The target is a TerB family tellurite resistance protein from Bacteroidales, possibly a single domain of it.

Target sequence: MLTQNQKIAFTSILIEMANADGLIDARECVAVKKILSSLGVDNETFLLAREIPLPLAIDVMENASTEGKIFLAKKLVEVIDADEKVADTEIALLNAVAHRLKIDSYFK

Starting nanobody, numbered sequentially along the chain: QVQLVESVGGLVQPGDSLRLSCAASGPLFDRLSYAWFRQVPGKEREFVSHITADGRTDYADSVEGRFTISRDSAKRTVYLQMNTLAPEDTAAYYCAASGRKYKPLRGPSDFSSWGQGTLVTVSS

Co-folded model of the target and the binder:
Amino acid sequence: MLTQNQKIAFTSILIEMANADGLIDARECVAVKKILSSLGVDNETFLLAREIPLPLAIDVMENASTEGKIFLAKKLVEVIDADEKVADTEIALLNAVAHRLKIDSYFK
Amino acid sequence: QVQLVESVGGLVQPGDSLRLSCAASGPLFDRLSYAWFRQVPGKEREFVSHITADGRTDYADSVEGRFTISRDSAKRTVYLQMNTLAPEDTAAYYCAASGRKYKPLRGPSDFSSWGQGTLVTVSS
Repeated sequence: MLTQNQKIAFTSILIEMANADGLIDARECVAVKKILSSLGVDNETFLLAREIPLPLAIDVMENASTEGKIFLAKKLVEVIDADEKVADTEIALLNAVAHRLKIDSYFK
Repeated sequence: QVQLVESVGGLVQPGDSLRLSCAASGPLFDRLSYAWFRQVPGKEREFVSHITADGRTDYADSVEGRFTISRDSAKRTVYLQMNTLAPEDTAAYYCAASGRKYKPLRGPSDFSSWGQGTLVTVSS
């Protein structure tokens, strides 16, 4: 499904989503931790993902399969839906990801 | 931020109807709330209407009963149906978006994304 590099990139995008406005929402944090646990993301992968610039992470995910990109879209929606508010930075991030990866139609 | 583009407005006669549309970019249409504001030159932007992510609507007293806000998920478009237009409705109309999904919002500071505005003129 995802290569190891794609798993790191995926994790980087999720971390960026959760930290987009500089305020950590506990519900979003729980959602992200649940997703990363289900993927078997260990501490080393998490720490590496924190170092990856967002544009590089998106470049890596551009090479993912359609199934992998749809999986990313679903998980980003889960994070967005955890809170009653969508931060402006989350909106910008999600718009950029949807556009770059050509997955706009999968975010319903 | 969301890109918002209003339809072309128009010049109309008193009593006429006009429908404005606002196309919203990006995948988060269903998870945002939207508003219409209007502005007469030299005055502050005035709240017109708001629609929440789950479809609840709110209206300024001056337009309630005449204007209707709506949203169309398939087209990612917000509408303002303006009926029984009067010269007092002449203004630049602005579409706005907020990440606050469900709270009723009326202040311009509640909205972080704005369209460029479109002029509606009702002849006197």

All structures and binding outcomes here are computational predictions, and none has been measured.

The first step, G99R in the binder's CDR3, is predicted to impair binding. Gly99 makes a backbone-to-backbone hydrogen bond with the target's Val86, but with arginine the model finds no reliable docking. Such a bond brings the main chains close together, which may leave little room for a long side chain. The starting design remains the parent, the best design so far.

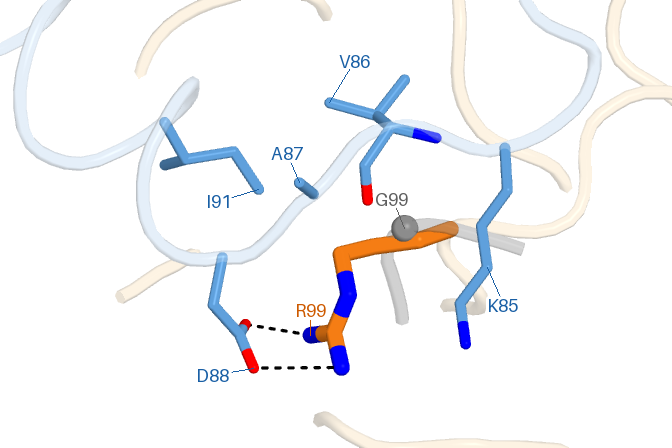
G99R near target Lys85, Val86 and Asp88, with the old side chain gray, the new one orange and target residues blue. Each close-up shows one of several predicted models, with close polar atoms joined by dashes; the text counts only contacts that most of the models share.

G26F, in CDR1, is predicted to improve binding. Gly26 only grazes the target's Asn95 and Asp104, whereas phenylalanine lies against Ile91, Leu94 and Asn95 on a target helix. Covering that largely hydrophobic patch with a ring is the likely benefit.

The binder's neighboring residues adjust too. Val2 reaches target Ile91, and Leu28 trades Ile91 for Val77 and Ile80. Pro27 loses touch with target Asn95, and Arg31 gives up a hydrogen bond to the backbone of target Phe107. This variant becomes the parent.

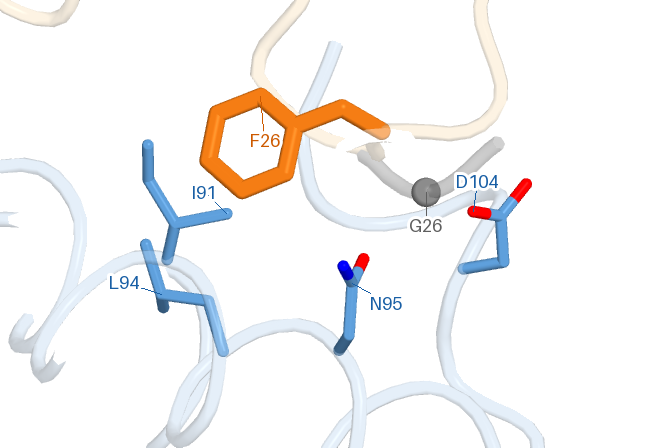
G26F beside target Ile91, Leu94, Asn95 and Asp104.

With R31N, also in CDR1, predicted binding is severely impaired. The binder's Arg31 rests against target Ile80 and forms a salt bridge with Asp81. Asparagine is much shorter and uncharged, so it presumably cannot fill either role, and no dependable complex emerges.

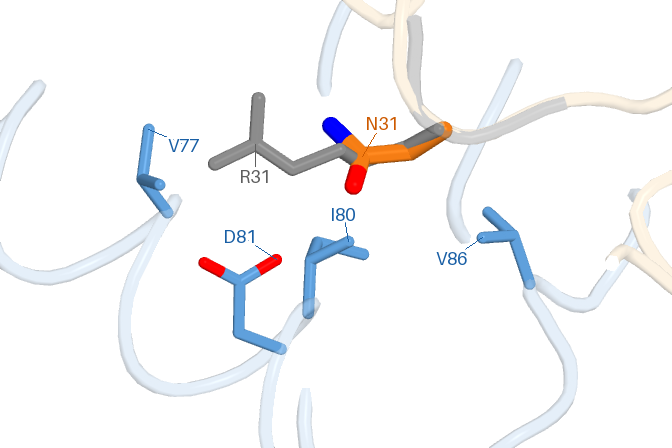
R31N laid onto the parent's pose, near target Ile80 and Asp81.

The more conservative R31K is also predicted to impair binding heavily, again leaving the docking uncertain. Lysine keeps the positive charge, so charge alone does not appear to satisfy the target here. Arginine's longer reach and flat guanidinium group, which can donate several hydrogen bonds, may be what lets it engage target Asp81 while touching Ile80.

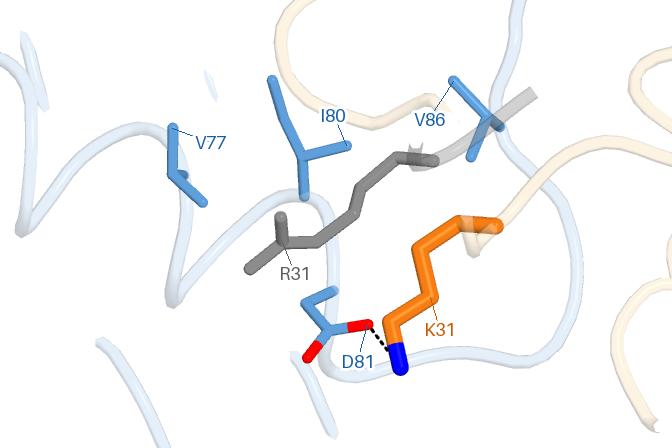
R31K with target Val77, Ile80, Asp81 and Val86.

The next step combines R31H with S112R in CDR3, and the pair is predicted to impair binding sharply. In the parent, Ser112 hydrogen-bonds to target Asp88 while Arg31 pairs with Asp81. The variant has no trustworthy placement on the target. Short, mostly neutral histidine could account for this, given the other results at position 31, but the effect of S112R cannot be separated out. Arg31 and Ser112 both stay.

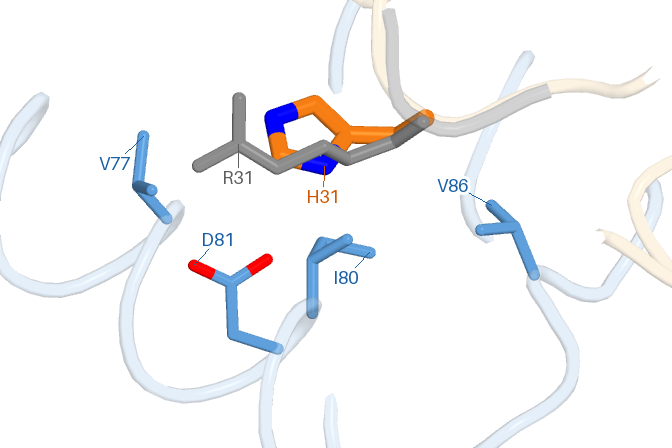
R31H superimposed on the parent's pose, near target Ile80 and Asp81.

G99T and K101D, made together in CDR3, are expected to impair binding greatly, and the model cannot settle on a complex. The binder's Lys101 donates hydrogen bonds to the backbone of target Ile80 and Asp83, and also meets Glu84 through a main-chain hydrogen bond and close contact. Aspartate cannot donate those side-chain bonds and would bring negative charge to an acidic loop. Threonine might also crowd the backbone pairing with target Val86. Either replacement could be responsible, and neither is kept.

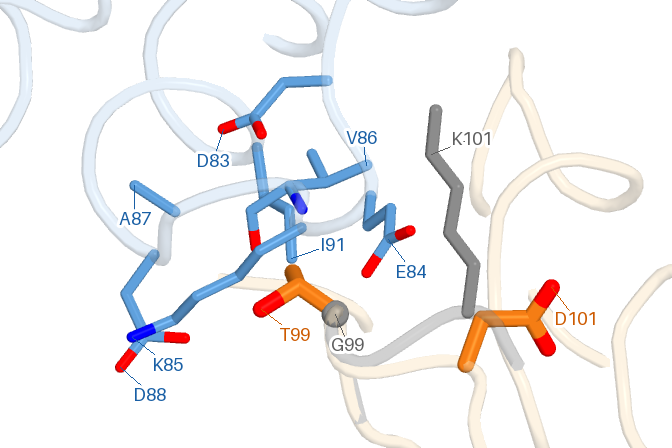
G99T and K101D laid onto the parent's pose, beside target Asp83, Glu84, Lys85 and Val86.

R100D, between those CDR3 positions, is predicted to improve binding. Both the old arginine and the new aspartate lie against the target's Lys85. No salt bridge appears, so the likeliest explanation is relief from having positive charges side by side. Asp100 joins Phe26 in the new parent.

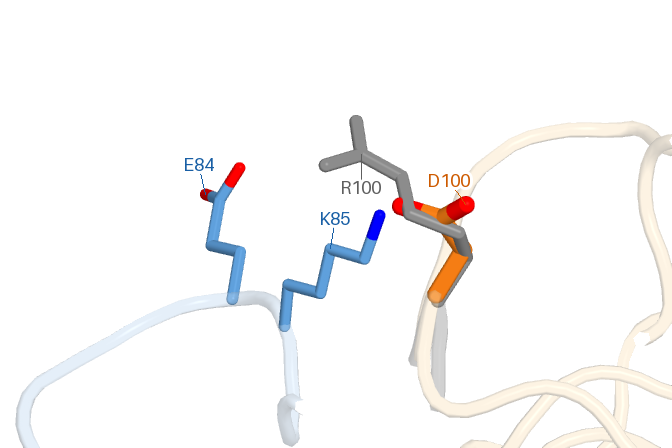
R100D next to target Glu84 and Lys85.

Further along CDR3, Y102S is predicted to impair binding. The binder's tyrosine leans on target Glu84, while serine makes no consistent contact with the target. The ring probably supplies useful surface against the glutamate side chain, which a small residue cannot reach. Tyr102 is retained.

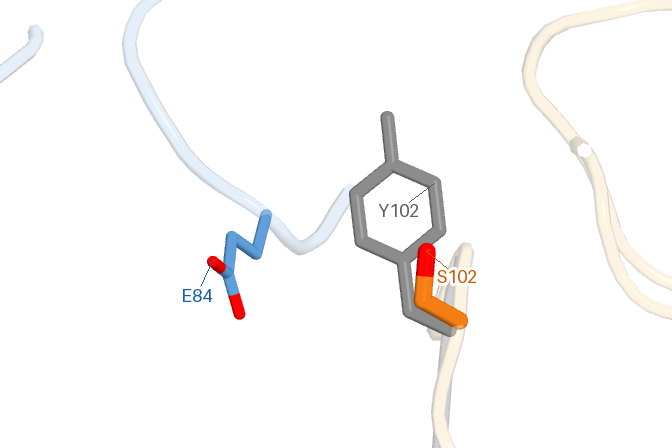
Y102S beside target Glu84.

Back in CDR1, the prediction for P27Y is impaired binding. Pro27 sits against target Ala98 and Phe107. Tyrosine keeps these contacts and extends to Asn95 and Asp104, but the binder's framework residue Arg76 loses its salt bridge to Asp104. The bulky ring may fit poorly here, with the added surface failing to repay what it disturbs. The parent is unchanged.

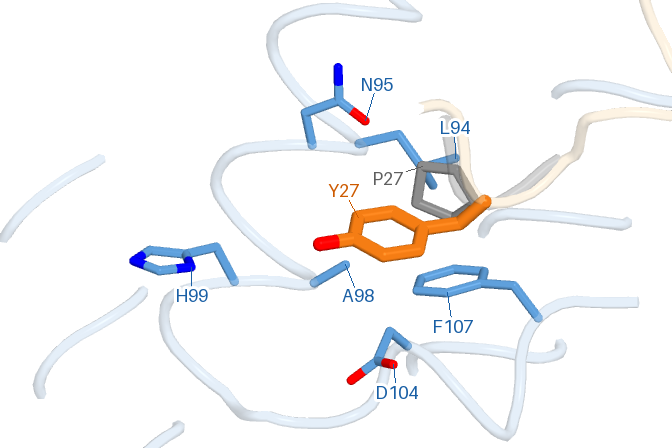
P27Y among target Asn95, Ala98, Asp104 and Phe107.

Making P27V and D100H together is predicted to improve binding. The binder's Val27 keeps proline's contacts with target Ala98 and Phe107, adds Leu94, and hydrogen-bonds through its backbone to Asn95. Unlike proline, valine has a backbone NH available and allows the loop more freedom. The binder's Ser25 also gains a backbone hydrogen bond to Asn95, and its Leu32 gains contact with target Ile91.

His100 lies against target Lys85 just as aspartate does. The visible gains cluster around CDR1, but neither replacement is tested alone, so the credit belongs to the pair. Both pass into the new parent.

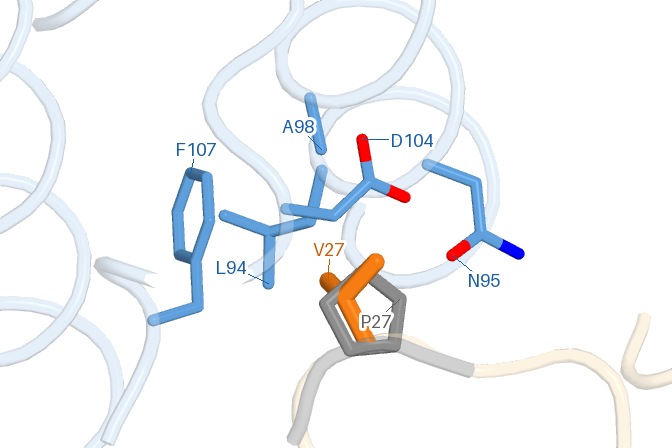
P27V with target Leu94, Asn95, Ala98 and Phe107.

V27H is predicted to impair binding. Histidine still touches target Ala98 and Phe107 and adds Asp104, but it loses valine's Leu94 contact and backbone bond to Asn95. Elsewhere in the binder, Ser25 lets go of target Asn95, Arg31 of Ile80, and Leu32 of Ile91. As with tyrosine, an aromatic ring here reaches toward Asp104 at the expense of other interactions, suggesting that a compact side chain fits better. Val27 stays.

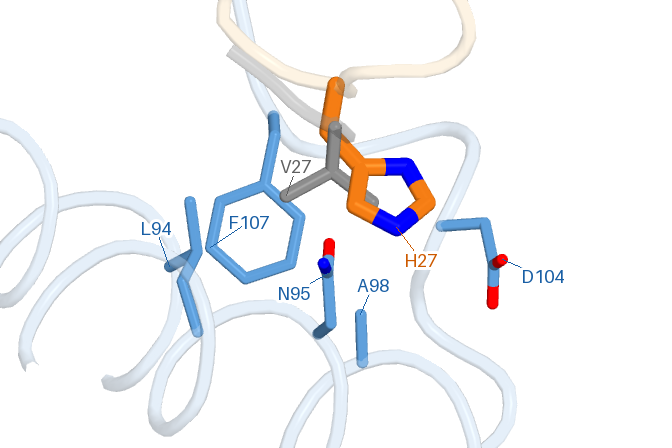
V27H near target Leu94, Asn95, Ala98, Asp104 and Phe107.

L32I, in CDR1, leaves predicted binding essentially unchanged. Leucine and isoleucine both contact the target's Val86 and Ile91, so this hydrophobic spot seems to accept either branching pattern. With nothing gained, the parent keeps Leu32.

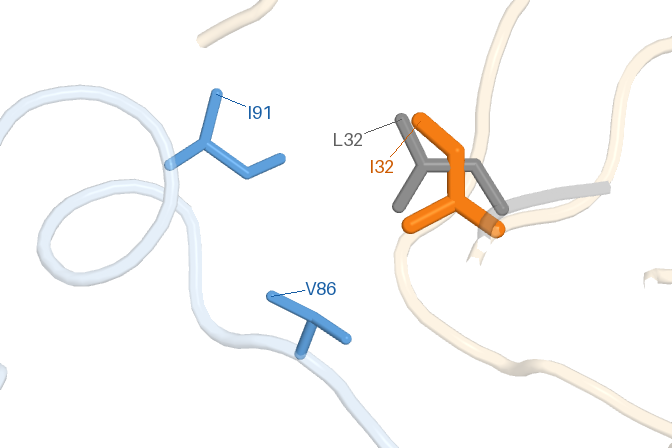
L32I against target Val86 and Ile91.

The replacement L28Y is predicted to impair binding substantially. The binder's Leu28 nestles among target Val77, Ile80, Phe107 and Lys108, and tyrosine exchanges all of these for Leu94. The rigid, hydroxyl-tipped ring apparently cannot occupy the same hydrophobic site.

The disruption spreads through the binder, with Ser25 losing its bond to target Asn95, Phe26 leaving Leu94, and Arg31 leaving Ile80. Binder Asp30 and Arg76 now touch target Lys108, and Arg76 bonds to the backbone of Asp104, but these additions evidently do not compensate. Leu28 is kept.

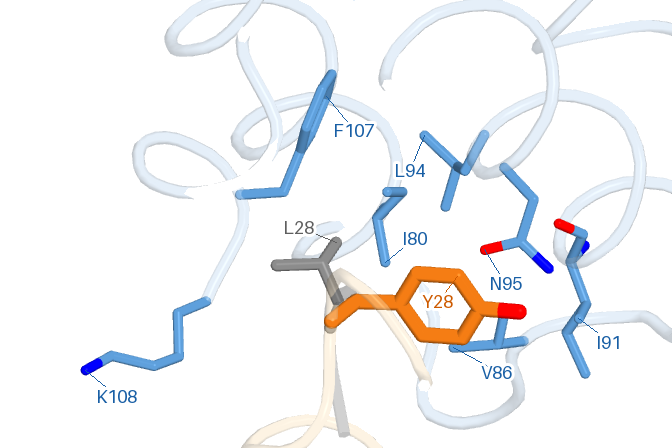
L28Y with target Ile80, Leu94, Phe107 and Lys108.

F26G, which restores the original residue, is predicted to impair binding. The ring's contacts with target Ile91 and Leu94 vanish, and glycine merely brushes Asn95. The loop rearranges, bringing binder Val27, Leu28 and Asp30 against target Asn95, Leu94 and Lys108, respectively. Meanwhile Val27 leaves target Ala98, Leu28 leaves Val77, and Ser25 loses its bond to Asn95. Phe26 stays, and it seems to help position its neighbors as well as cover the helix.

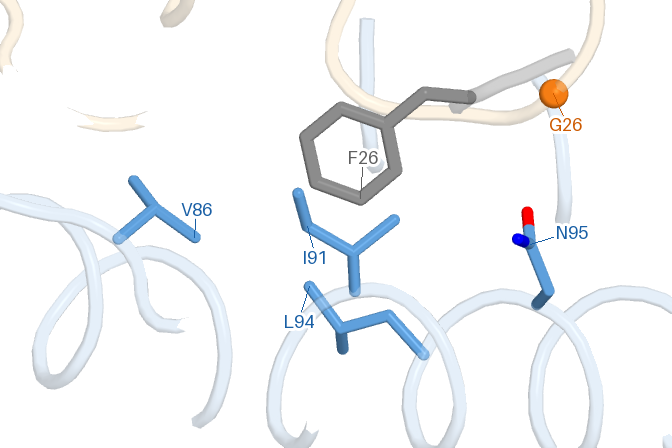
F26G beside target Ile91, Leu94 and Asn95.

F26W is predicted to impair binding as well. Tryptophan preserves the contacts with target Ile91 and Leu94, reaches Val86, and hydrogen-bonds to Asn95 and the backbone of Ile91. Binder Leu28 also picks up target Leu94. However, binder Ser25 and Val27 both lose their backbone bonds to Asn95, and Val27 comes away from target Ala98. The larger ring probably gains its own contacts by displacing the loop around it, so phenylalanine remains in the parent.

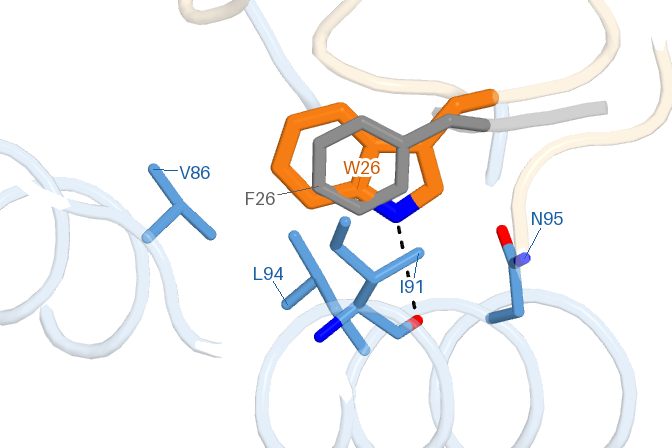
F26W with target Val86, Ile91, Leu94 and Asn95.

L28M is predicted to make little difference to binding. Methionine retains leucine's contacts with target Val77, Ile80 and Phe107 and swaps Lys108 for Leu94. A flexible nonpolar chain seems able to adapt to this site where tyrosine cannot. It offers no clear advantage, and Leu28 remains.

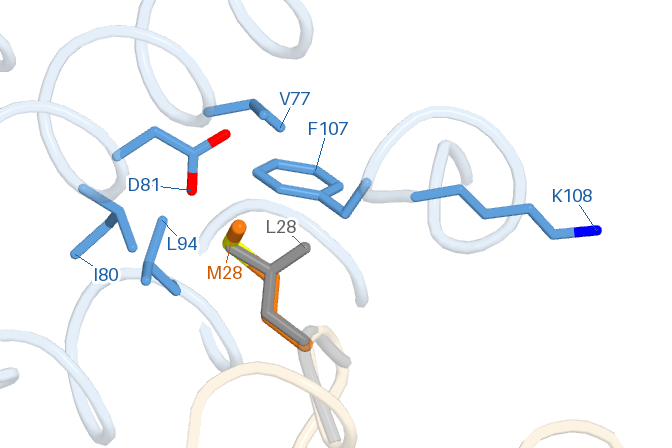
L28M among target Val77, Ile80, Leu94, Phe107 and Lys108.

In CDR3, K101I is predicted to impair binding drastically, with no convincing complex. The parent's Lys101 lies along target Glu84 and Val86, pairs with the main chain of Glu84, and bonds to the backbone of Ile80 and Asp83. Isoleucine offers hydrophobic surface but lacks the reach and the charged amino group. Because this replacement stands alone, it shows that the prediction depends heavily on this lysine, probably through its bonds to the target's carbonyl oxygens.

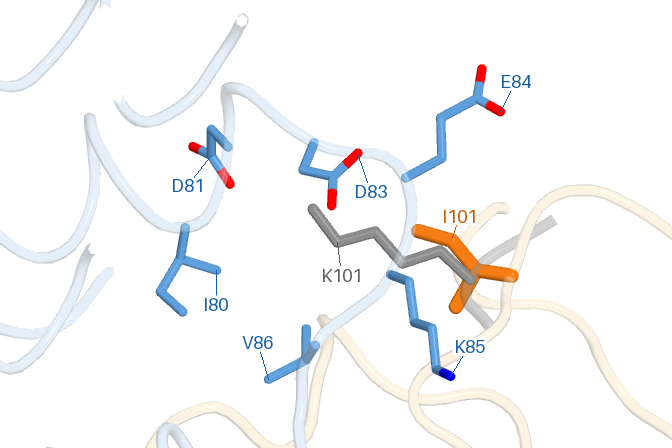
K101I placed on the parent's pose, near target Ile80, Asp83, Glu84 and Val86.

Pairing V27I with K101N is also expected to impair binding severely, and the docking becomes unreliable. In the parent, Val27 contacts target Leu94, Asn95, Ala98 and Phe107, and isoleucine is only a little larger. Asparagine can donate hydrogen bonds but lacks the length and charge that Lys101 brings to target Ile80 and Asp83. Losing the lysine is the likelier cause, given K101I, although V27I is never tested separately. Neither replacement is adopted.

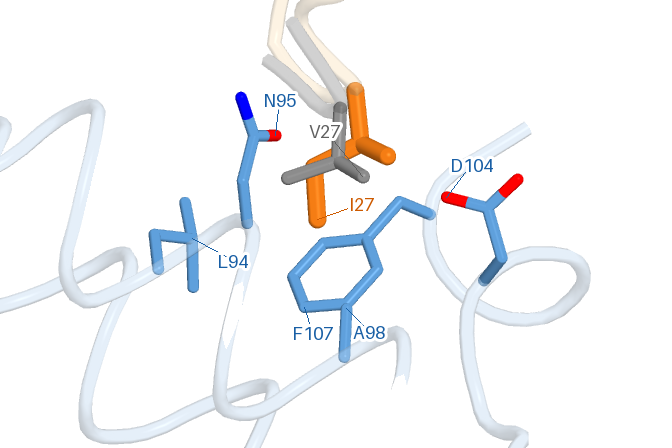
V27I near target Leu94, Asn95, Ala98 and Phe107.

The best design overall carries G26F, P27V and R100H relative to the start, with histidine arriving by way of aspartate. It is predicted to improve binding greatly over the starting nanobody, and its interface is modelled with confidence.

Final sequence: QVQLVESVGGLVQPGDSLRLSCAASFVLFDRLSYAWFRQVPGKEREFVSHITADGRTDYADSVEGRFTISRDSAKRTVYLQMNTLAPEDTAAYYCAASGHKYKPLRGPSDFSSWGQGTLVTVSS

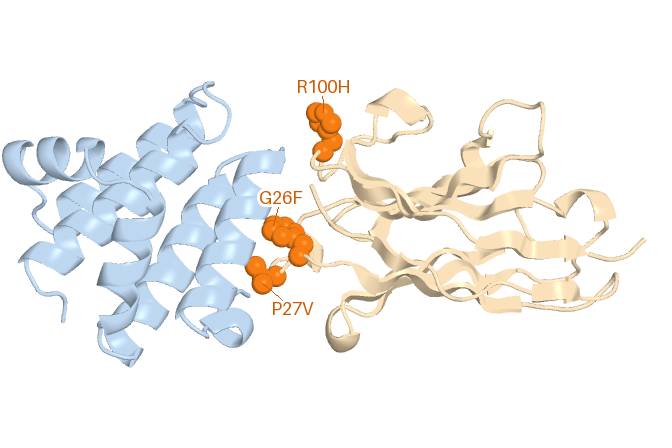
The final complex, with the target pale blue, the binder pale orange and the side chains that differ from the start as orange spheres.

For this target, the predictions favor a CDR1 that covers the hydrophobic helical surface with side chains of well-matched size. That means phenylalanine at binder position 26 over target Ile91 and Leu94, and a compact residue such as valine at 27 against Ala98 and Phe107, with the nearby backbone bonded to Asn95. Leucine or methionine at 28 suits target Val77, Ile80 and Phe107, while leucine or isoleucine at 32 suits Val86 and Ile91.

The polar anchors look less forgiving. The predictions favor binder Arg31 against target Asp81, and binder Lys101 bonded to the backbone of target Ile80 and Asp83. Around them, they favor Gly99 pairing with target Val86, Tyr102 resting on target Glu84, and aspartate or histidine at 100 beside target Lys85.

They argue against replacing Arg31, even with lysine, or Lys101, and against arginine at 99 or 100 and serine at 102. They also disfavor glycine or tryptophan at 26, tyrosine or histidine at 27, and tyrosine at 28, where the new contacts that appear come at the cost of existing ones.